The target is a Fido domain-containing protein from Hypocreomycetidae.

Target sequence: MNNNMKDIVLKGWPPIAKDFVIRPDDLYCQRPDAQQPGELFTKARTWLEVIQNAPLDKIQGVATKEIQDSMVRAIFSSNQIERAGLNLDITTHLYRRILNGEDVGAICEGDLDCQSILLELYCRDPALRKLSRKDVLRSRNEVVQHCKAFIFLIEQFVFEKKHLTESLIQEAHQILVEGVPVTDCNSPDIQPEEYRGVYRTVVVGAGTTNFTVPKFVPAKMKKMCEDLQDELEAAEENKAIDPISTVAKYSLEFVQIHPFMDGNGRMCRLILNAILCRYAGVIVPIGEQEAEREEYMQIKRDSSERMEGHGEYATFVLIRATRRIREMKKKLSGMIRKH

Starting minibinder sequence: MPKRKKLSELKPKVLEAINDFQGVEFDPEDKYVVYRAKSKDGKEIVKVLIYNKKGEEIAVLNLIKYGKRKPRTEKGRRNRKNSNYLLKELEELV

The predicted pose of the binder on its target:
């Protein structure tokens, strides 16, 4: 039995759709001190053409490394936004073990190898000794399960070309939160068995946000997934897409619905990157720097609280996706010149 | 502790605005409570809690006063107008 996730990632980059035309939406915002969105799209299109026409053996090596590095960075930064997980060194180590086909899974304090796992974590981050063993293992589960959920979505949506349905999202959530209780200092814990892969039926709050009324979560999720499927099917038929506007629209709609008891922020970024990977060939880490996390949260807050649409978020994503495409092109160009 | 009142006791236009704000139509026999709170950054919030006939919480509305920042979209302008109207009407009930 081979490790399908390792083989998919290591066998190469999913084909960038060479016959797709990027058709930019008209809702992008001009940001101070930034290039116009039209200029960014022109540059991105040019760089993608260079990447798409490069020798296959060169592009596969560069793309595989870039995808793996970007996935680790996205997992780490997404956890940082949620004040979840562990440091970058531990996150990278656990990700590589999972990619190598090792049996890495969620654990609890009662597991046989718990003590050896804790000692290894303390060696990599001594500050963890200040936390309870339960909290450290919970944070490790946040990292491991985030890695597995991301790899699952890449396998199913990007390589297997399945639709991003409610069932697929719920299955990814089941993976994401396994072994991860919902904790709050003012409330009893909610065990993962109570909420993994299941839409919430209770009101939840996050500061001043106005999330979907629980009764309507199933209907809103159904509509979102049907609209996304219709939009992607039309894009496949017309050979034209704005992948940046698409991910901004649907990841924001997802987080505004807020369908689960926990894990919604990580899920919306997983959805964003699954679509970007399939239709733009990039993974975009969000929130690596504190200032970027603050900017992201402000854009999310404006969209969620003021219903300003997805244009600001689409512009935020466009800038970052363009940087990722530029870096891949530069790495590819540097490799070609060396020979 | 404020007593829960039926949504039907609200002015019809206020109930219509609550429905529009949440994008749903609440049963007029459902009950509500209005109270003040503050955000982490000190902004004054008016909260509306809505309960079904069984006494279960089914919705929360958080109403904040928009600052001087103008909305960029028609949907944003509509939402600001609706939120400001609700805030004005519901503060009298706190």
């Amino acid at each position: 039995m081979n490790n399908n996730m390792k083989d998919i990632v290591l066998k190469g980059w999913p084909p960038i759709a060479k016959d797709f035309v990027i058709r930019p939406d008209d809702l992008y915002c001009q940001r101070p001190d930034a290039q116009q969105p039209g200029e960014l799209f022109t540059k991105a299109r040019t760089w993608l053409e260079v990447i798409q026409n490069a020798p296959l053996d060169k592009i596969q090596g560069v793309a595989t490394k870039e995808i793996q590095d970007s996935m680790v960075r996205a997992i780490f930064s997404s956890n940082q936004i949620e004040r979840a997980g562990l440091n970058l060194d531990i996150t990278t180590h656990l990700y590589r073990r999972i990619l190598n086909g090792e049996d890495v899974g969620a654990i609890c304090e009662g597991d046989l190898d718990c003590q050896s796992i804790l000692l290894e974590l303390y060696c990599r981050d001594p500050a963890l000794r200040k936390l309870s063993r339960k909290d450290v293992l919970r944070s490790r589960n946040e990292v491991v399960q985030h890695c597995k959920a991301f790899i699952f979505l890449i396998e199913q949506f990007v390589f297997e070309k399945k639709h991003l349905t409610e069932s697929l999202i719920q299955e990814a959530h089941q993976i994401l939160v396994e072994g991860v209780p919902v904790t709050d200092c003012n409330s009893p814990d909610i065990q993962p068995e109570e909420y993994r892969g299941v839409y919430r039926t209770v009101v939840v709050g996050a500061g001043t946000t106005n999330f979907t009324v629980p009764k309507f979560v199933p209907a809103k999720m159904k509509k979102m997934c049907e609209d996304l499927q219709d939009e992607l099917e039309a894009a496949e038929e017309n050979k034209a897409i704005d992948p940046i506007s698409t991910v901004a629209k649907y990841s924001l709609e997802f987080v505004q619905i807020h369908p689960f008891m926990d894990g919604n922020g990580r899920m919306c970024r997983l959805i964003l990157n699954a679509i970007l990977c399939r239709y733009a060939g990039v993974i975009v880490p969000i929130g690596e720097q504190e200032a970027e996390r603050e900017e992201y949260m402000q854009i999310k807050r404006d969209s969620s609280e003021r219903m300003e649409g997805h244009g600001e978020y689409a512009t935020f994503v466009l800038i970052r996706a363009t940087r990722r495409i530029r870096e891949m092109k530069k790495k590819l160009s540097g490799m070609i010149r060396k020979h | 502790m404020p007593k829960r009142k039926k949504l039907s006791e609200l002015k019809p236009k206020v109930l219509e605005a609550i429905n529009d704000f949440q994008g749903v139509e609440f049963d007029p026999e459902d009950k509500y409570v209005v109270y003040r709170a503050k955000s982490k950054d000190g902004k004054e919030i008016v909260k509306v809690l809505i309960y079904n006939k069984k006494g279960e919480e089914i919705a929360v509305l958080n109403l904040i006063k928009y600052g001087k920042r103008k909305p960029r979209t028609e949907k944003g302008r509509r939402n600001r107008k609706n939120s400001n109207y609700l805030l004005k009407e519901l503060e009298e009930l706190v």

All structures and outcomes here were inferred from a model's predictions, not measured.

## Variant 1: Y66Q

Swapping Y66 for glutamine made the design more likely to bind, by the model. In a binder loop, tyrosine had rested against target R306 and hydrogen-bonded to the backbone of target E305. Glutamine kept only the hydrogen bond, and binder R72 lost its salt bridge to target E312. These losses did not explain the gain, but Y66Q entered the running best.

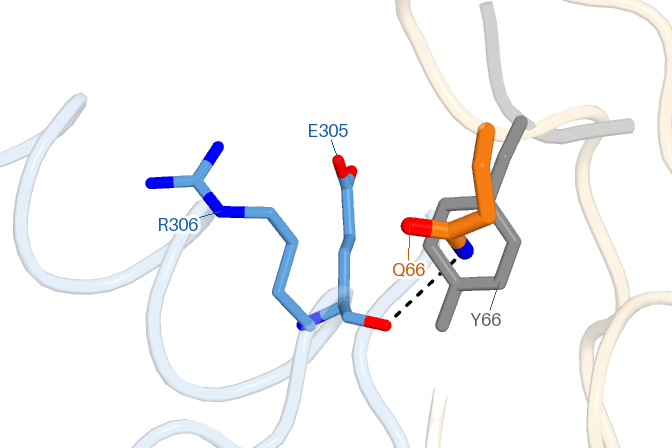
Y66Q beside target E305 and R306, with the old side chain gray, the new one orange and target residues blue. Throughout, dashed lines are the polar contacts of just the one model drawn; only those that persist from model to model count as bonds in the text.

## Variant 2: A59L, Q66V, R72E

With A59L, Q66V and R72E, computed binding went down sharply, and the swaps were dropped. The model could not place the binder reliably, so new contacts were unknown. Valine could not have made Q66's side-chain hydrogen bond, and R72E put a negative charge near target E308. Leucine may have crowded a strand site beside target V203 and V213. Any of these could have contributed.

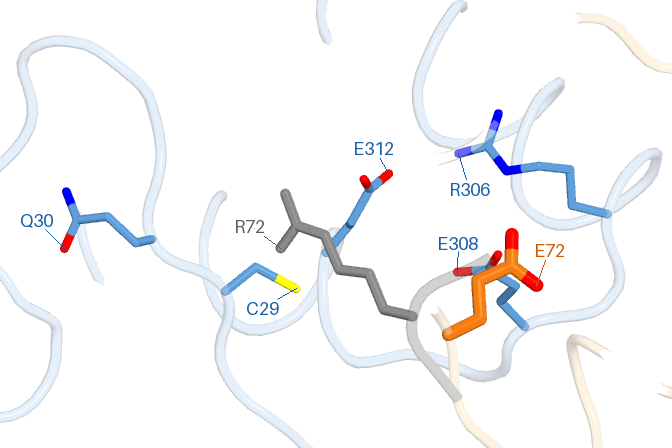
R72E laid onto the earlier design's pose, with target C29, Q30, R306, E308 and E312.

## Variant 3: F21Y

Computed binding went down with F21Y, so phenylalanine stayed. From the binder's first helix, it had packed against target N210 and M307. Tyrosine instead hydrogen-bonded to N210, as did the side chain of binder N62, while binder K43 and Q66 lost their links to target E305. The new bonds apparently did not repay those losses.

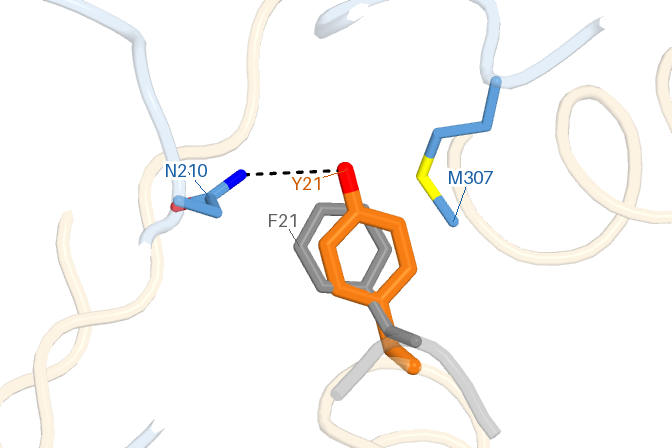
F21Y with target N210 and M307.

## Variant 4: I45Q, N62T, K75R

The model rated the combination of I45Q, N62T and K75R far less likely to bind, and it was discarded. No dependable complex emerged. Previously, binder strand residues I45 and N62 had both touched target T208, with N62 also hydrogen-bonding to target T209 and N210. Binder K75 had only grazed target M307. Disruption around T208 was plausible, though no swap was tested alone.

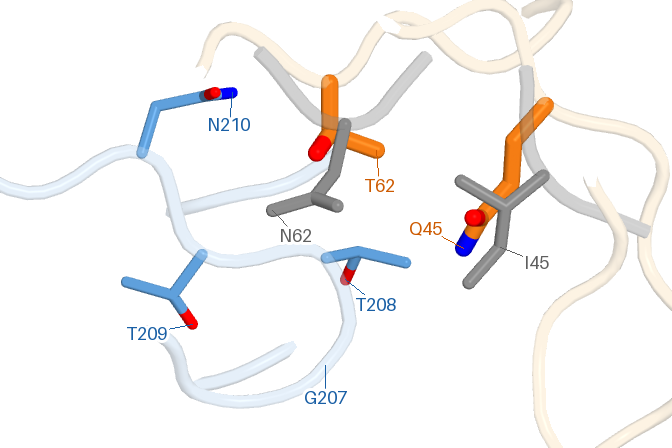
N62T and I45Q with target G207, T208, T209 and N210.

## Variant 5: I58F, L61A, N79M

Together, I58F, L61A and N79M sent computed binding far down, leaving the running best unchanged. The binder's position became uncertain. Its strand residues I58 and L61 had made only glancing contacts, whereas N79, in the second helix, had hydrogen-bonded to the backbone of target M307. Losing that polar side chain, or disturbing the binder's own packing, may have been responsible.

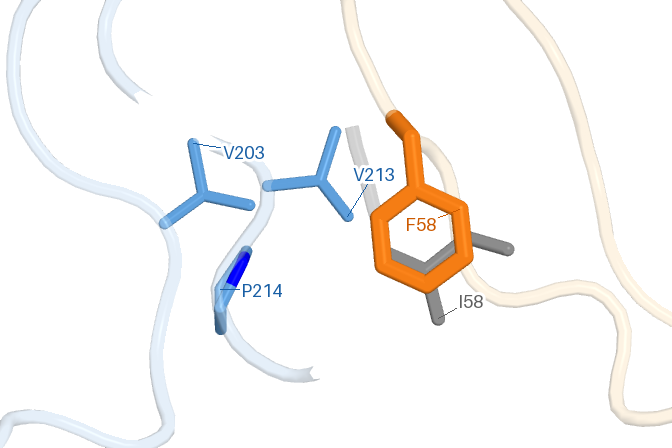
I58F with target V203, V213 and P214.

## Variant 6: V24L

V24L left the design less likely to bind, by the model, and was not kept. The binder's loop valine had lain against target V213 and F216. Leucine retained both and also reached target K215, so the extra contact brought no advantage.

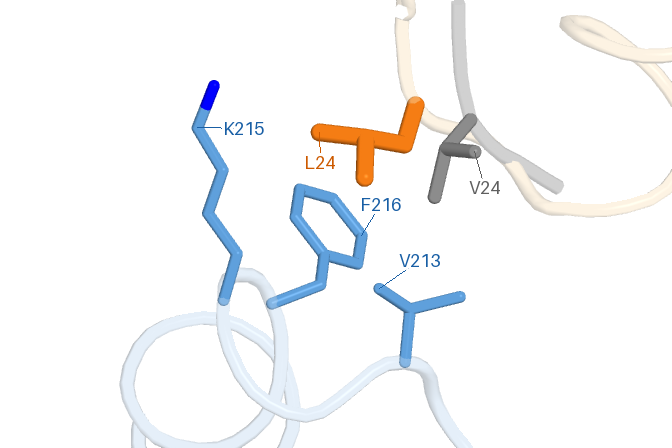
V24L with target V213, K215 and F216.

## Variant 7: N62S, Q66E, K70N

Computed binding fell steeply with N62S, Q66E and K70N, and none was retained. The model found no convincing arrangement of the two chains. Serine may have been too short to reproduce N62's contacts with target T208 and T209, and glutamate at 66 may have been repelled by target E305. Binder K70 had only brushed target E308. The individual effects could not be separated.

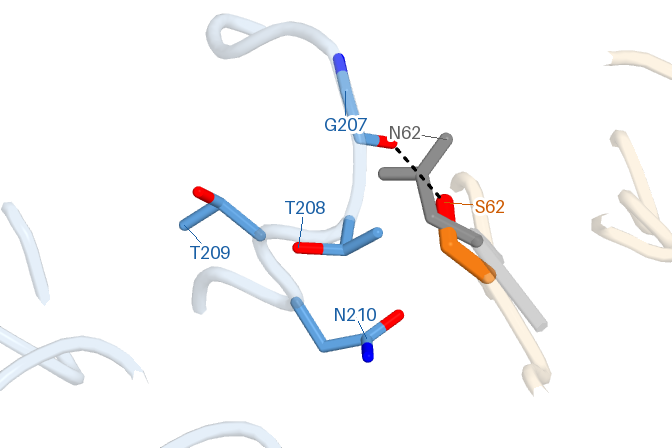
N62S with target G207, T208, T209 and N210.

## Variant 8: Q22H, V60L

With Q22H and V60L, computed binding went up, and both joined the running best. Binder loop position 22 still met target V213, and strand position 60 still met target V203. The larger leucine may have covered that nonpolar side chain better, but histidine could equally have helped. Binder F21 lost contact with target M307, and binder Q66 lost its hydrogen bond to target E305, suggesting that neither interaction was indispensable.

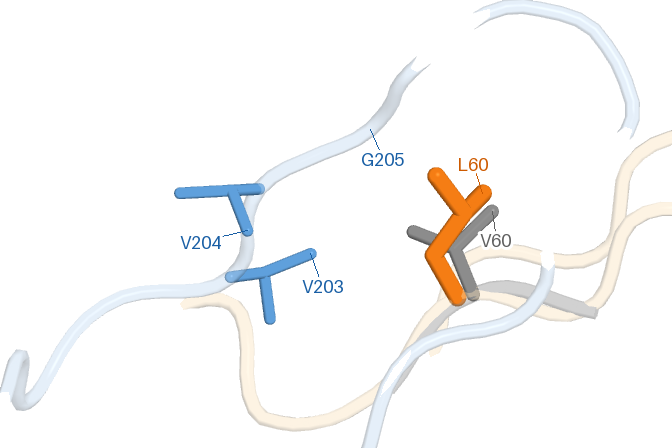
V60L with target V203, V204 and G205.

## Variant 9: V24L

Repeated on the new running best, V24L left computed binding about level and was set aside. Leucine touched target V213 and F216, just as valine had, this time without reaching K215. In neither background did the longer side chain help.

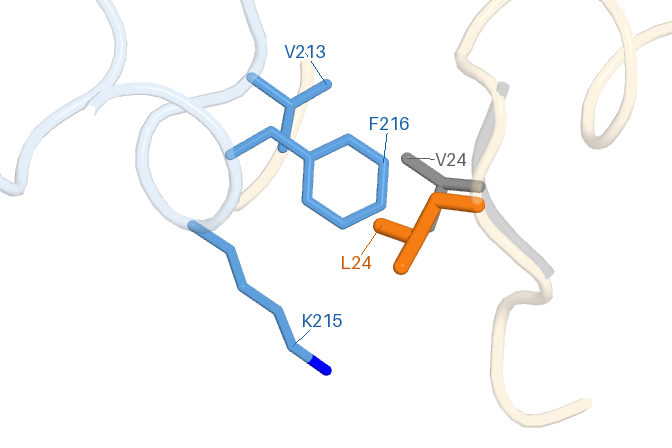
V24L in the updated binder, with target V213, K215 and F216.

## Variant 10: F26Y, I58L, I64P

After F26Y, I58L and I64P, the design was about as likely to bind, by the model, so the running best stood. Binder position 26 had no stable target contact with either ring, and position 58 remained peripheral. In a binder loop, proline at 64 kept isoleucine's contact with target T208 but lost that with target E305. These sites seemed tolerant, although opposing effects could have cancelled.

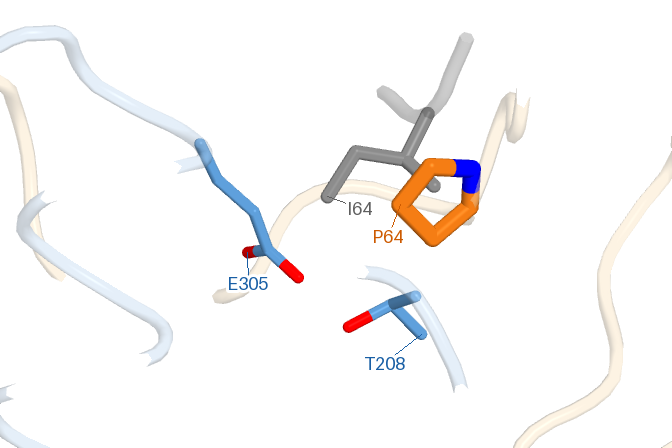
I64P with target T208 and E305.

## Variant 11: G23P

G23P raised computed binding and was carried forward. Glycine had skimmed target F216, while proline made no lasting target contact. Proline restricts backbone motion, so it may have steadied this binder loop. Elsewhere, binder R72 gained a salt bridge to target E308, binder K75 settled against target M307, and binder N79 hydrogen-bonded to the backbone of target E305.

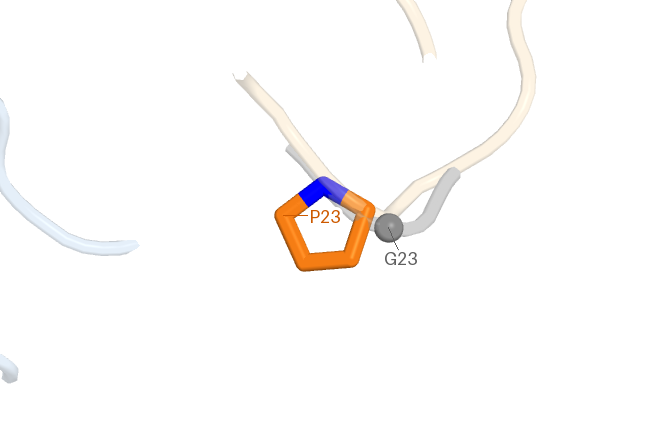
G23P, with no target residue near enough to be drawn.

## Variant 12: A59G

By the model, A59G made the design much less likely to bind, and alanine stayed. It had only lightly touched target V203 and V213, yet without it the binder had no reliable placement. Glycine is a poor strand former, so alanine probably mattered by supporting the strand that carried binder L60 and N62.

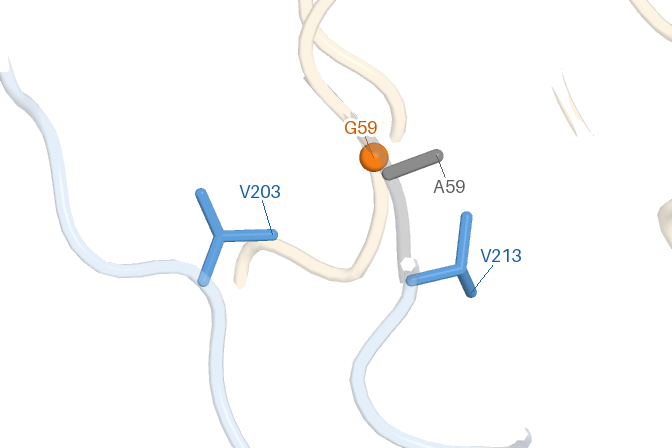
A59G with target V203 and V213.

## Variant 13: V24I, K40D, N79Y

The variant with V24I, K40D and N79Y was more likely to bind, by the model, and became the running best. Tyrosine at 79 gave up asparagine's bond to target E305, but kept contact with target M307, reached R306 and hydrogen-bonded to N210. Its broad ring and hydroxyl plausibly suited this mixed surface, though the credit could not be assigned to one swap. Binder I24 retained target V213 but lost F216, and position 40 still had no steady partner.

Meanwhile, binder H22 shifted from target V213 to N210 and the backbone of F211, and binder E25 formed a salt bridge with target K215. The contacts gained by binder R72 and K75 in variant 11 disappeared.

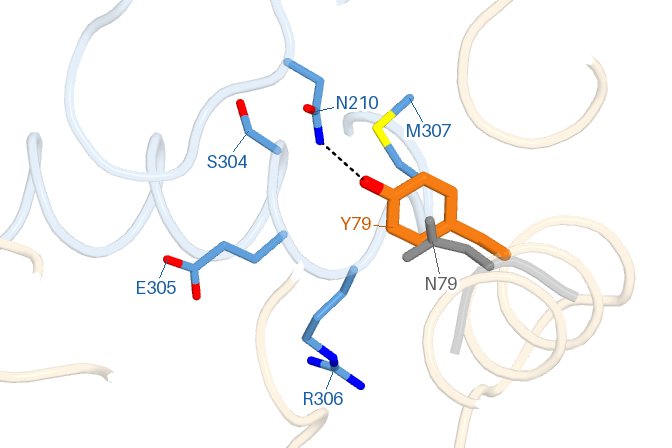
N79Y with target N210, S304, E305, R306 and M307.

## Variant 14: E57I

Computed binding went down greatly with E57I, which was rejected. Both side chains touched target V203 from a binder loop, so matching that nonpolar residue with another was not enough. Binder N62 gained a hydrogen bond to the backbone of target G207, but binder H22 lost its bond to target F211 and binder E25 left target F216. The swap may have shifted how the binder sat.

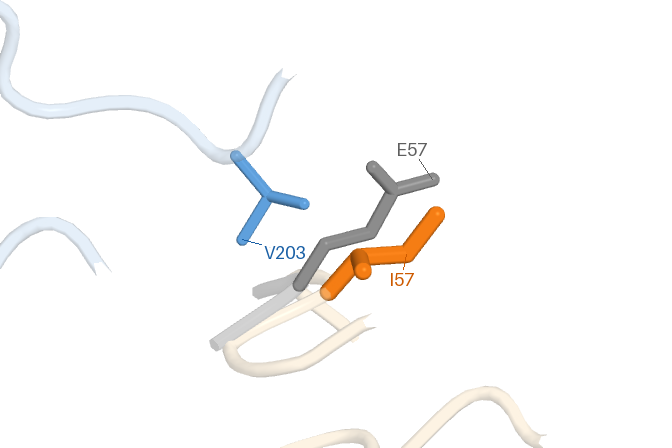
E57I with target V203.

## What the predictions favored

Variant 13 was the best overall, carrying Q22H, G23P, V24I, K40D, V60L, Y66Q and N79Y. The model placed it confidently and rated it far more likely to bind than the starting design.

Final sequence: MPKRKKLSELKPKVLEAINDFHPIEFDPEDKYVVYRAKSDDGKEIVKVLIYNKKGEEIALLNLIKQGKRKPRTEKGRRYRKNSNYLLKELEELV

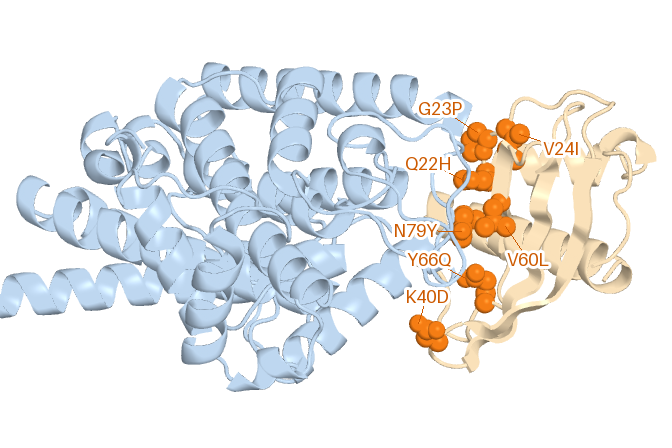
The final complex, with the target pale blue, the binder pale orange and side chains that differ from the start as orange spheres.

The predictions favored a binder that engaged two stretches of the target. Along target V203 to F216, binder N62 supplied hydrogen bonds, while nonpolar I45, L60 and I24 covered target T208, V203 and V213, respectively. Beside binder P23, polar H22 bonded to the target backbone and acidic E25 paired with target K215.

Along target R301 to E312, the favored design used complementary charges and polar groups. Binder D41, K43 and R69 paired with target R301, E305 and E312, respectively, and binder Q66, R72 and T73 added hydrogen bonds. The binder's aromatic Y79 spanned both stretches.

The predictions argued against glycine at binder position 59, isoleucine at 57 and tyrosine at 21, and showed no benefit from leucine at 24. They also favored keeping N62, although its replacements were only tried alongside other swaps.